Student: What surface of the target does this antibody Fv cover?

Tutor: It covers a patch of loops and neighbouring helices on a DUF6950 domain-containing protein from Pseudosulfitobacter pseudonitzschiae. All structures and binding effects here are computed with a model rather than measured.

Student: Here are the sequences, numbered sequentially along each chain rather than by an antibody scheme.

Target: MTGIARLPDWRQRLQTYIQDVSRTPFEEGVNDCALFLAGGVAAMTGVDYGAPFRGRYTTIRGGLRVLRRAGFEDHVALAQHHLAAKPVAFANVGDGAIVLSGNERALGIVQGPNVFVLRPEGLGHVPLAAAHSVLVV

Starting design: VH: QVQLVQSGAEVKKPGASVKVSCKASGYSFTLSMMHWVRQAPGQRPEWMGWILVKYGVTKYSQKFQDRVNLTRDTSASTVFMELINLRFEDTAIYYCIRSHGEHPWGQGTLVTVSS VL: EIVLTQSPLSLPVTLGQPASISCRSSQDLSEGPSGNSLNWFQQRPGQSPRRLIYKASNRDSGVPDRFSGSGSGTDFTLRISRVEAEDIGVYYCMQYYDPPLTFGQGTRLEIK

The predicted pose of the binder on its target:
């Protein structure tokens, strides 16, 4: 669960990744809410837990079908499979976060007092205090 | 605005291969999915596959999976479609298409397969 | 793979009159609140196809408001409220619900 270590220059890699995402249009299967945290983990650790799912779907339902065929209810379940949980009080920059966005669970990346989240309208953020749990990266 | 400029028309013999280039200009080349579609005379467009430019990850139509290869050269802002073992029925206009934004199509590349 | 069936395949029309083109999908294309994964394209003579409508009903930028899309699930319609001479060409529906991406046969719009 926690056998993946961050690279020595993970801060720079994460900053570059967030910049790339902020400049990239939202597109299912390319730059979307299901792959956002996986891309951040890949940037920080070199390991992409989302790799089996990249480029495999073009719609929200298509992404769910691919995940469910692989045994995961949704993208949050996939992340929880790969990343251990810890209390929000112990969040570090770069950790994953499970937040509520409307009636849906969403994945974010901790950036200090805020959590970055990727939505169809683009990259945004929510307060860390609003996170339900943190996923160890 | 993104523009897609393709390589020129080609005439090939059966059994040969062709490699069509598609050069992008504009924002977000490495951050996009590029599709390839062909259209034989008087026929509907036919999807051949896509490439996630950043990762080089491809998905191919089963019809073309054994004969098509999509690649990219990010330093040249260019994607490539190679089709091998050409047949008479491969005569078509081949288009590259950016999947995001206004979905611009390249101008098309006529590939003619004749003996 | 998902089959799209257009009707009619040939549509002669008088200038200024309405035109309707049907597209039927072999599978449900709905994405719930996200709409339907179906686009409409126009191909004028000698040109590349151009997207008119995305997600079944949303008009693309620069597309005249005489074009509209409707339908959901398996049945979709492209409507031109008043046909103009520049509308001559072939119209295709396309689905991106599930790969392989597929097109309808096309509807050739012609002036009577």
């Amino acid at each position: 669960m926690t056998g993946i270590a961050r690279l020595p220059d993970w801060r720079q890699r994460l900053q570059t990744y967030i910049q790339d995402v902020s400049r990239t249009p939202f597109e299912e299967g390319v730059n979307d809410c299901a792959l956002f945290l996986a891309g951040g983990v890949a940037a920080m650790t070199g390991v992409d837990y989302g790799a089996p799912f990249r480029g495999r779907y073009t719609t929200i339902r298509g992404g769910l079908r691919v995940l469910r065929r692989a045994g995961f209810e949704d993208h949050v379940a996939l992340a929880q499979h790969h990343l251990a949980a810890k209390p929000v009080a112990f969040a570090n920059v770069g950790d994953g976060a499970i937040v509520l966005s409307g009636n849906e669970r969403a994945l974010g990346i901790v950036q200090g007092p805020n959590v970055f989240v990727l939505r169809p309208e683009g990259l945004g953020h929510v307060p860390l205090a609003a996170a339900h749990s943190v996923l160890v990266v | 605005q993104v523009q897609l400029v393709q390589s020129g028309a080609e005439v090939k013999k059966p059994g040969a291969s062709v490699k069509v280039s598609c050069k992008a200009s504009g924002y977000s080349f490495t951050l996009s999915m590029m599709h390839w579609v062909r259209q034989a005379p008087g026929q509907r467009p036919e999807w051949m596959g896509w490439i996630l430019v950043k990762y080089g990850v491809t998905k191919y139509s089963q019809k073309f999976q054994d004969r098509v290869n999509l690649t990219r050269d990010t330093s040249a802002s260019t994607v490539f479609m190679e089709l091998i073992n050409l047949r008479f029925e491969d005569t078509a206009i081949y288009y590259c298409i950016r999947s995001h934004g206004e979905h611009p199509w390249g101008q098309g590349t006529l590939v003619t397969v004749s003996s | 793979e998902i089959v799209l069936t257009q009707s009619p395949l040939s549509l002669p029309v008088t200038l200024g009159q309405p035109a309707s083109i049907s597209c039927r999908s072999s599978q449900d294309l709905s994405e719930g609140p996200s709409g339907n994964s179906l686009n409409w394209f126009q191909q004028r003579p000698g040109q590349s196809p151009r997207r008119l409508i995305y997600k079944a009903s949303n008009r693309d930028s620069g597309v005249p408001d005489r074009f509209s899309g409707s339908g959901s699930g398996t049945d979709f319609t492209l409507r031109i409220s008043r046909v103009e001479a520049e509308d001559i060409g072939v119209y295709y529906c396309m689905q991106y619900y599930d790969p392989p991406l597929t097109f309808g046969q096309g509807t050739r719009l012609e002036i009577k």

What does heavy-chain H100P + light-chain S37M do?

Tutor: It is predicted to weaken binding. In the starting design, heavy-chain H100 rests against target P25, and light-chain S37 grazes target T59. The variant cannot be placed reliably, so its contacts offer no explanation.

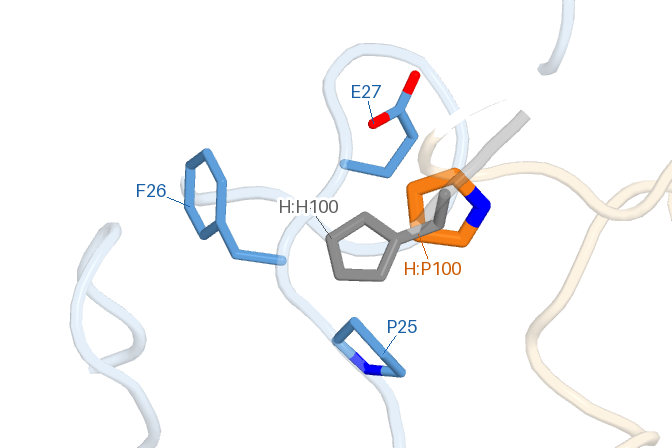
Heavy-chain H100P near target P25, F26 and E27, with the old side chain gray, the new one orange and the target's residues blue. The close-ups each come from a single predicted structure, whose polar contacts are dashed; the text goes by what most predictions agree on, which may be fewer bonds.

Student: And heavy-chain Y55I + light-chain Y96F?

Tutor: The modelled interaction gets weaker. Heavy-chain Y55 lies against target R54, while light-chain Y96 touches target T59 and hydrogen-bonds through its backbone to target T58. The new arrangement is uncertain, and either mutation could be responsible.

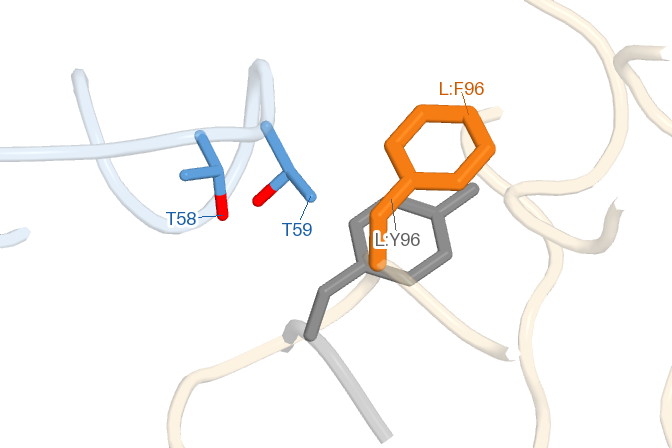
Light-chain Y96F beside target T58 and T59.

Student: What about heavy-chain S99W + light-chain Y97N?

Tutor: That pair is expected to reduce affinity. Heavy-chain S99 hydrogen-bonds to target E27, and light-chain Y97 both contacts and hydrogen-bonds to target R65. Tryptophan may be too bulky for the serine's place, though no dependable structure emerges. The starting design remains the current lead.

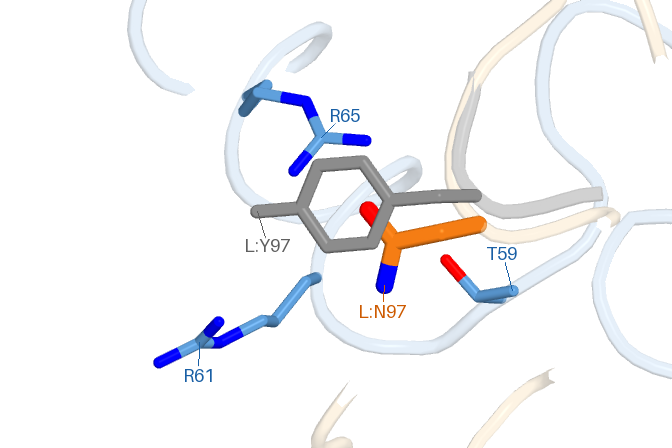
Light-chain Y97N with target T59, R61 and R65.

Student: How does heavy-chain K54R fare?

Tutor: It is predicted to strengthen binding greatly. The CDR-H2 lysine has no lasting target contact, whereas arginine forms a salt bridge with target D20, on a helix. Both are positive, so arginine's longer reach and broader charged group probably matter. Heavy-chain L31 also gains contact with target N31, while light-chain Y97 loses its backbone hydrogen bond to target R65. This variant becomes the current lead.

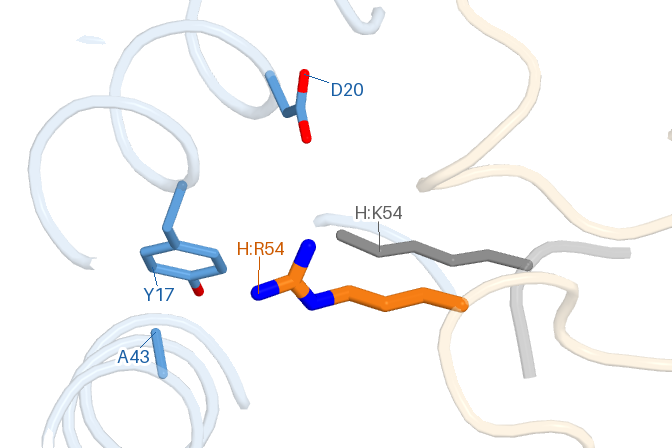
Heavy-chain K54R with target Y17, D20 and A43.

Student: What happens with heavy-chain S28N + light-chain P99Y?

Tutor: The modelled interaction gets much weaker. In the current lead, heavy-chain S28 meets target R23, and light-chain P99 brushes target R56 and T58. Both replacements are larger, but where they would sit is unresolved.

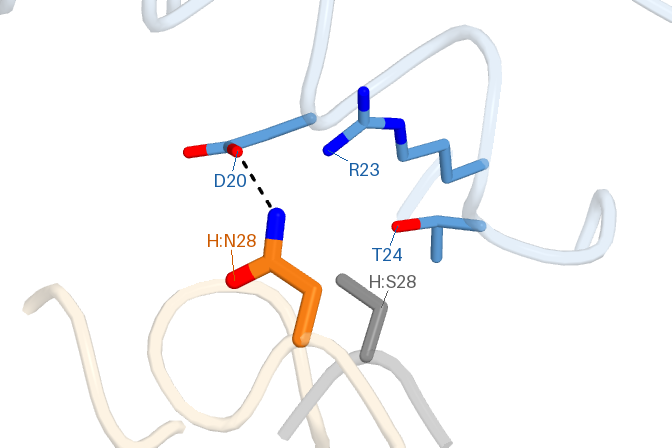
Heavy-chain S28N near target D20, R23 and T24.

Student: And light-chain E31Y + D98Y?

Tutor: This is predicted to be strongly deleterious. Light-chain E31 hydrogen-bonds to target T59 and the backbone of target R61, and light-chain D98 forms a salt bridge with target R65. Removing two acids facing an arginine-bearing helix plausibly hurts, although the variant has no trustworthy placement.

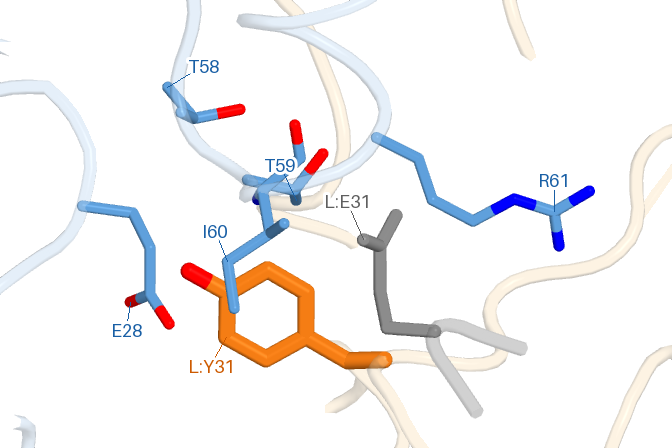
Light-chain E31Y, laid onto the earlier design's pose, near target T59, I60 and R61.

Student: What of heavy-chain L52F + light-chain S30D?

Tutor: Expected affinity falls sharply. Heavy-chain L52 sits against target V30 and R54, and the backbone of light-chain S30 hydrogen-bonds to target R61. With no clear binding geometry afterwards, the cause stays open.

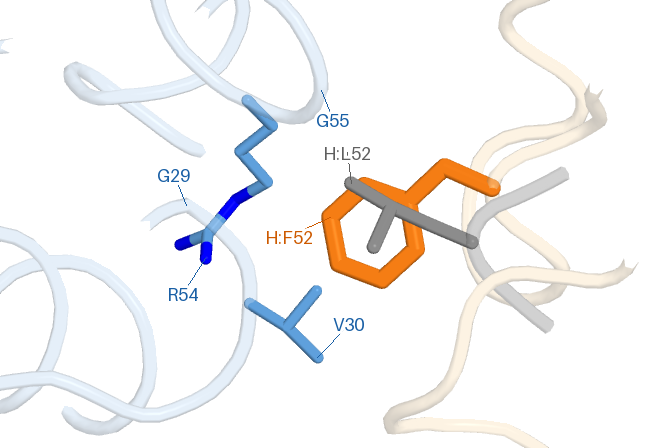
Heavy-chain L52F with target V30, R54 and G55.

Student: How about heavy-chain H100P + light-chain E31D?

Tutor: Together they are expected to enhance affinity greatly, and both enter the current lead. In CDR-H3, histidine contacts only target P25, but proline nestles against target T24, P25, E27 and V30. In CDR-L1, the shorter aspartate gives up the hydrogen bond to target T59 and bonds to the backbone of target I60 as well as R61. Elsewhere, heavy-chain S28 and Y55 gain hydrogen bonds to target D20 and R54 respectively, while a few contacts go, including light-chain Y97's hydrogen bond to target R65. Compact residues seem to fit here, but neither mutation earns sole credit, and H100P fares poorly when paired with light-chain S37M.

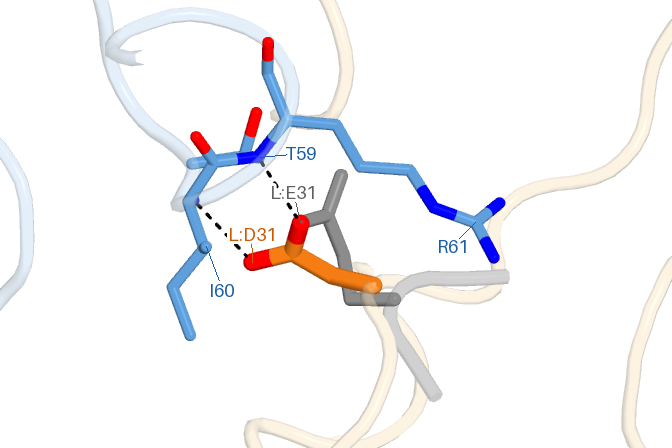
Light-chain E31D beside target T59, I60 and R61.

Student: What does heavy-chain R54I + light-chain Y96T do?

Tutor: It is predicted to weaken binding substantially. In this lead's model, heavy-chain R54 only skims target Y17, D20 and A43, and light-chain Y96 keeps its backbone hydrogen bond to target T58. Losing the charge or the aromatic ring could matter, but the variant's position is too uncertain to tell.

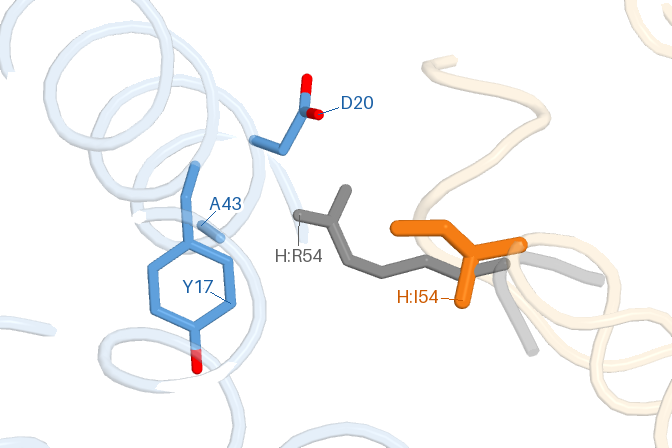
Heavy-chain R54I, laid onto the earlier design's pose, near target Y17, D20 and A43.

Student: And heavy-chain T30S + light-chain G32L?

Tutor: This pair is predicted to be beneficial and joins the current lead. Heavy-chain T30 hydrogen-bonds to target D20, which serine hardly reaches. Light-chain G32 just grazes target R61, whereas leucine lies against target I60 and R61, as light-chain S34 loses contact with that isoleucine. The added nonpolar contact may outweigh the lost bond, though the mutations are not tested separately.

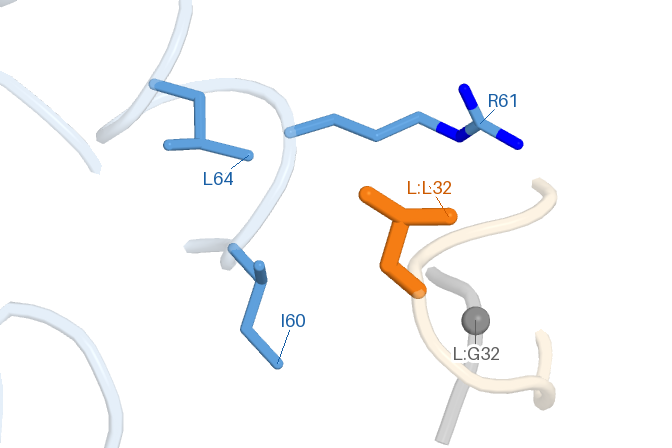
Light-chain G32L with target I60, R61 and L64.

Student: What happens with heavy-chain L31R?

Tutor: The modelled interaction gets far weaker. This CDR-H1 leucine covers target Y17, D20, V21 and T24. Arginine adds a salt bridge to target D20 and a hydrogen bond to target T24, but abandons the other two residues. Heavy-chain S28 loses its hydrogen bond, and heavy-chain P100 loses target T24 and V30. New polar bonds apparently cannot replace that hydrophobic fit.

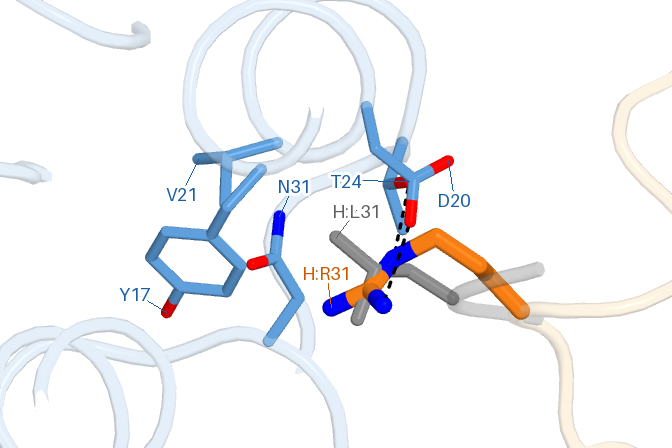
Heavy-chain L31R among target Y17, D20, V21 and T24.

Student: How does heavy-chain S28N + light-chain P99Y fare on the current lead?

Tutor: Again it is predicted to be strongly deleterious. Asparagine keeps serine's hydrogen bond to target D20 and touches target R23, while tyrosine presses on target T58, which proline only brushes. However, heavy-chain W50 loses that threonine, and heavy-chain P100 loses target T24 and P25. The larger residues may displace useful contacts.

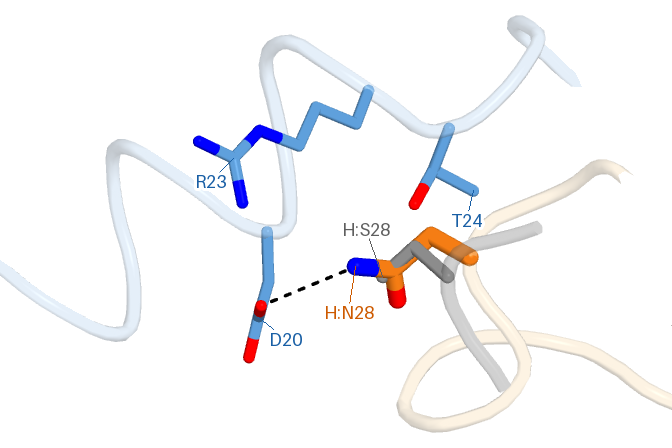
Heavy-chain S28N beside target D20, R23 and T24.

Student: And light-chain D98E + P99Y?

Tutor: These CDR-L3 mutations are expected to reduce affinity markedly. Glutamate keeps the charge yet loses the salt bridge to target R65, merely skimming target T58. Tyrosine again contacts that threonine as heavy-chain W50 loses it, and light-chain Y97 leaves target R61. Both the lost bridge and crowding could contribute.

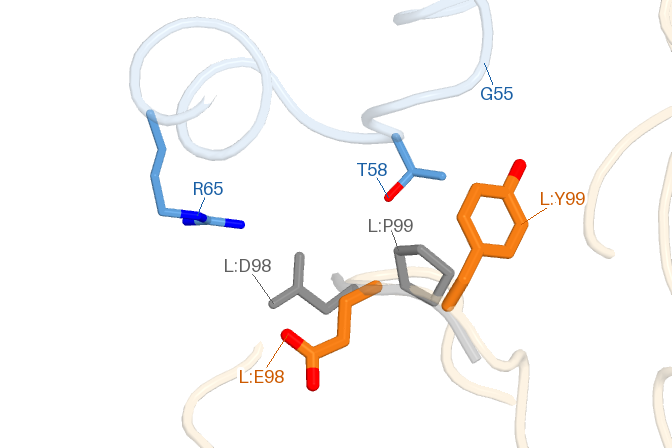
Light-chain D98E + P99Y with target G55, T58 and R65.

Student: What about heavy-chain S99K?

Tutor: Predicted binding weakens greatly. Serine hydrogen-bonds to target E27, whereas lysine lies against it without forming a salt bridge, despite their opposite charges. Neighbouring heavy-chain P100 loses target T24, P25 and E27. The site seems to need a small residue, which also fits the variant containing S99W.

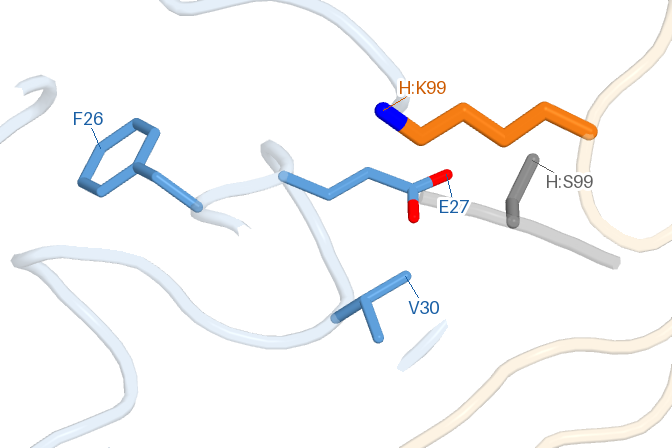
Heavy-chain S99K near target F26, E27 and V30.

Student: What does heavy-chain S28N do alone?

Tutor: It is predicted to be deleterious. Serine's hydrogen bond to target D20 gives way to bonds with that residue's backbone and target T24, while heavy-chain L31 loses target Y17, perhaps nudged aside. The setback is smaller than with light-chain P99Y alongside, suggesting that the tyrosine adds harm of its own.

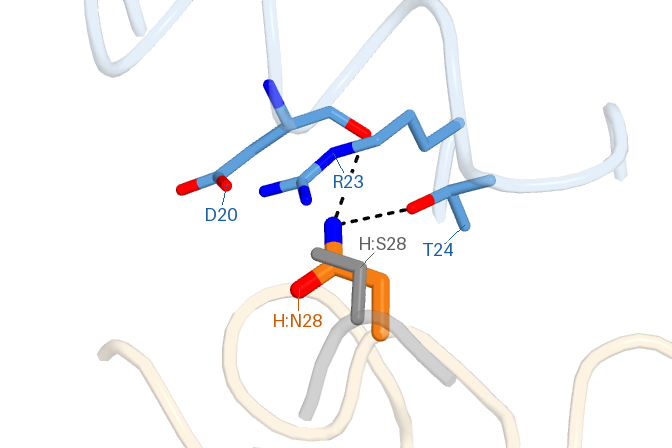
Heavy-chain S28N with target D20, R23 and T24.

Student: Which design comes out best overall?

Tutor: The one carrying heavy-chain T30S + K54R + H100P and light-chain E31D + G32L. It is predicted to bind far more strongly than the starting design, with a confidently modelled interface.

Final design: VH: QVQLVQSGAEVKKPGASVKVSCKASGYSFSLSMMHWVRQAPGQRPEWMGWILVRYGVTKYSQKFQDRVNLTRDTSASTVFMELINLRFEDTAIYYCIRSPGEHPWGQGTLVTVSS VL: EIVLTQSPLSLPVTLGQPASISCRSSQDLSDLPSGNSLNWFQQRPGQSPRRLIYKASNRDSGVPDRFSGSGSGTDFTLRISRVEAEDIGVYYCMQYYDPPLTFGQGTRLEIK

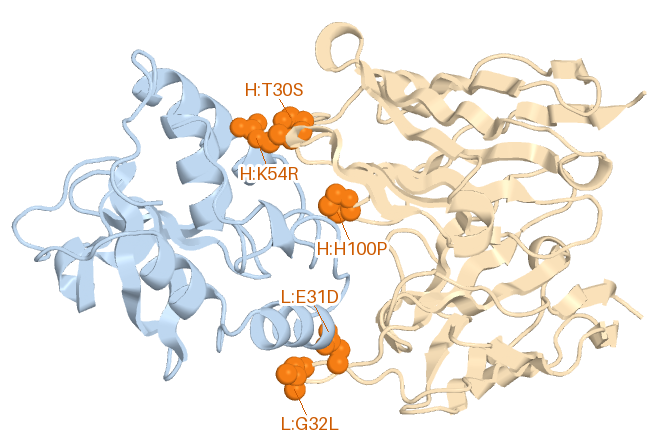
The whole final complex, with the target pale blue, the binder pale orange and side chains that differ from the start as orange spheres.

Student: So what does this target want from a binder?

Tutor: On the heavy chain, the predictions favor arginine at 54 to pair with target D20, the only improvement traced to a single mutation. They favor leucine at 31 over target Y17 and V21, and small serines at 28 and 99 to hydrogen-bond with target D20 and E27. Heavy-chain W50 holds target G55 and T58, and heavy-chain P100 fits the loop around target P25, at least alongside light-chain D31.

On the light chain, they favor aspartate at 31 for the backbone of target I60 and R61, leucine at 32 against those same residues, and aspartate at 98 for target R65. They argue against enlarging heavy-chain S28, heavy-chain S99 or light-chain P99, and against trading hydrophobic contact for charge at heavy-chain 31. In these models, a new contact can be a poor bargain when neighbouring residues lose theirs.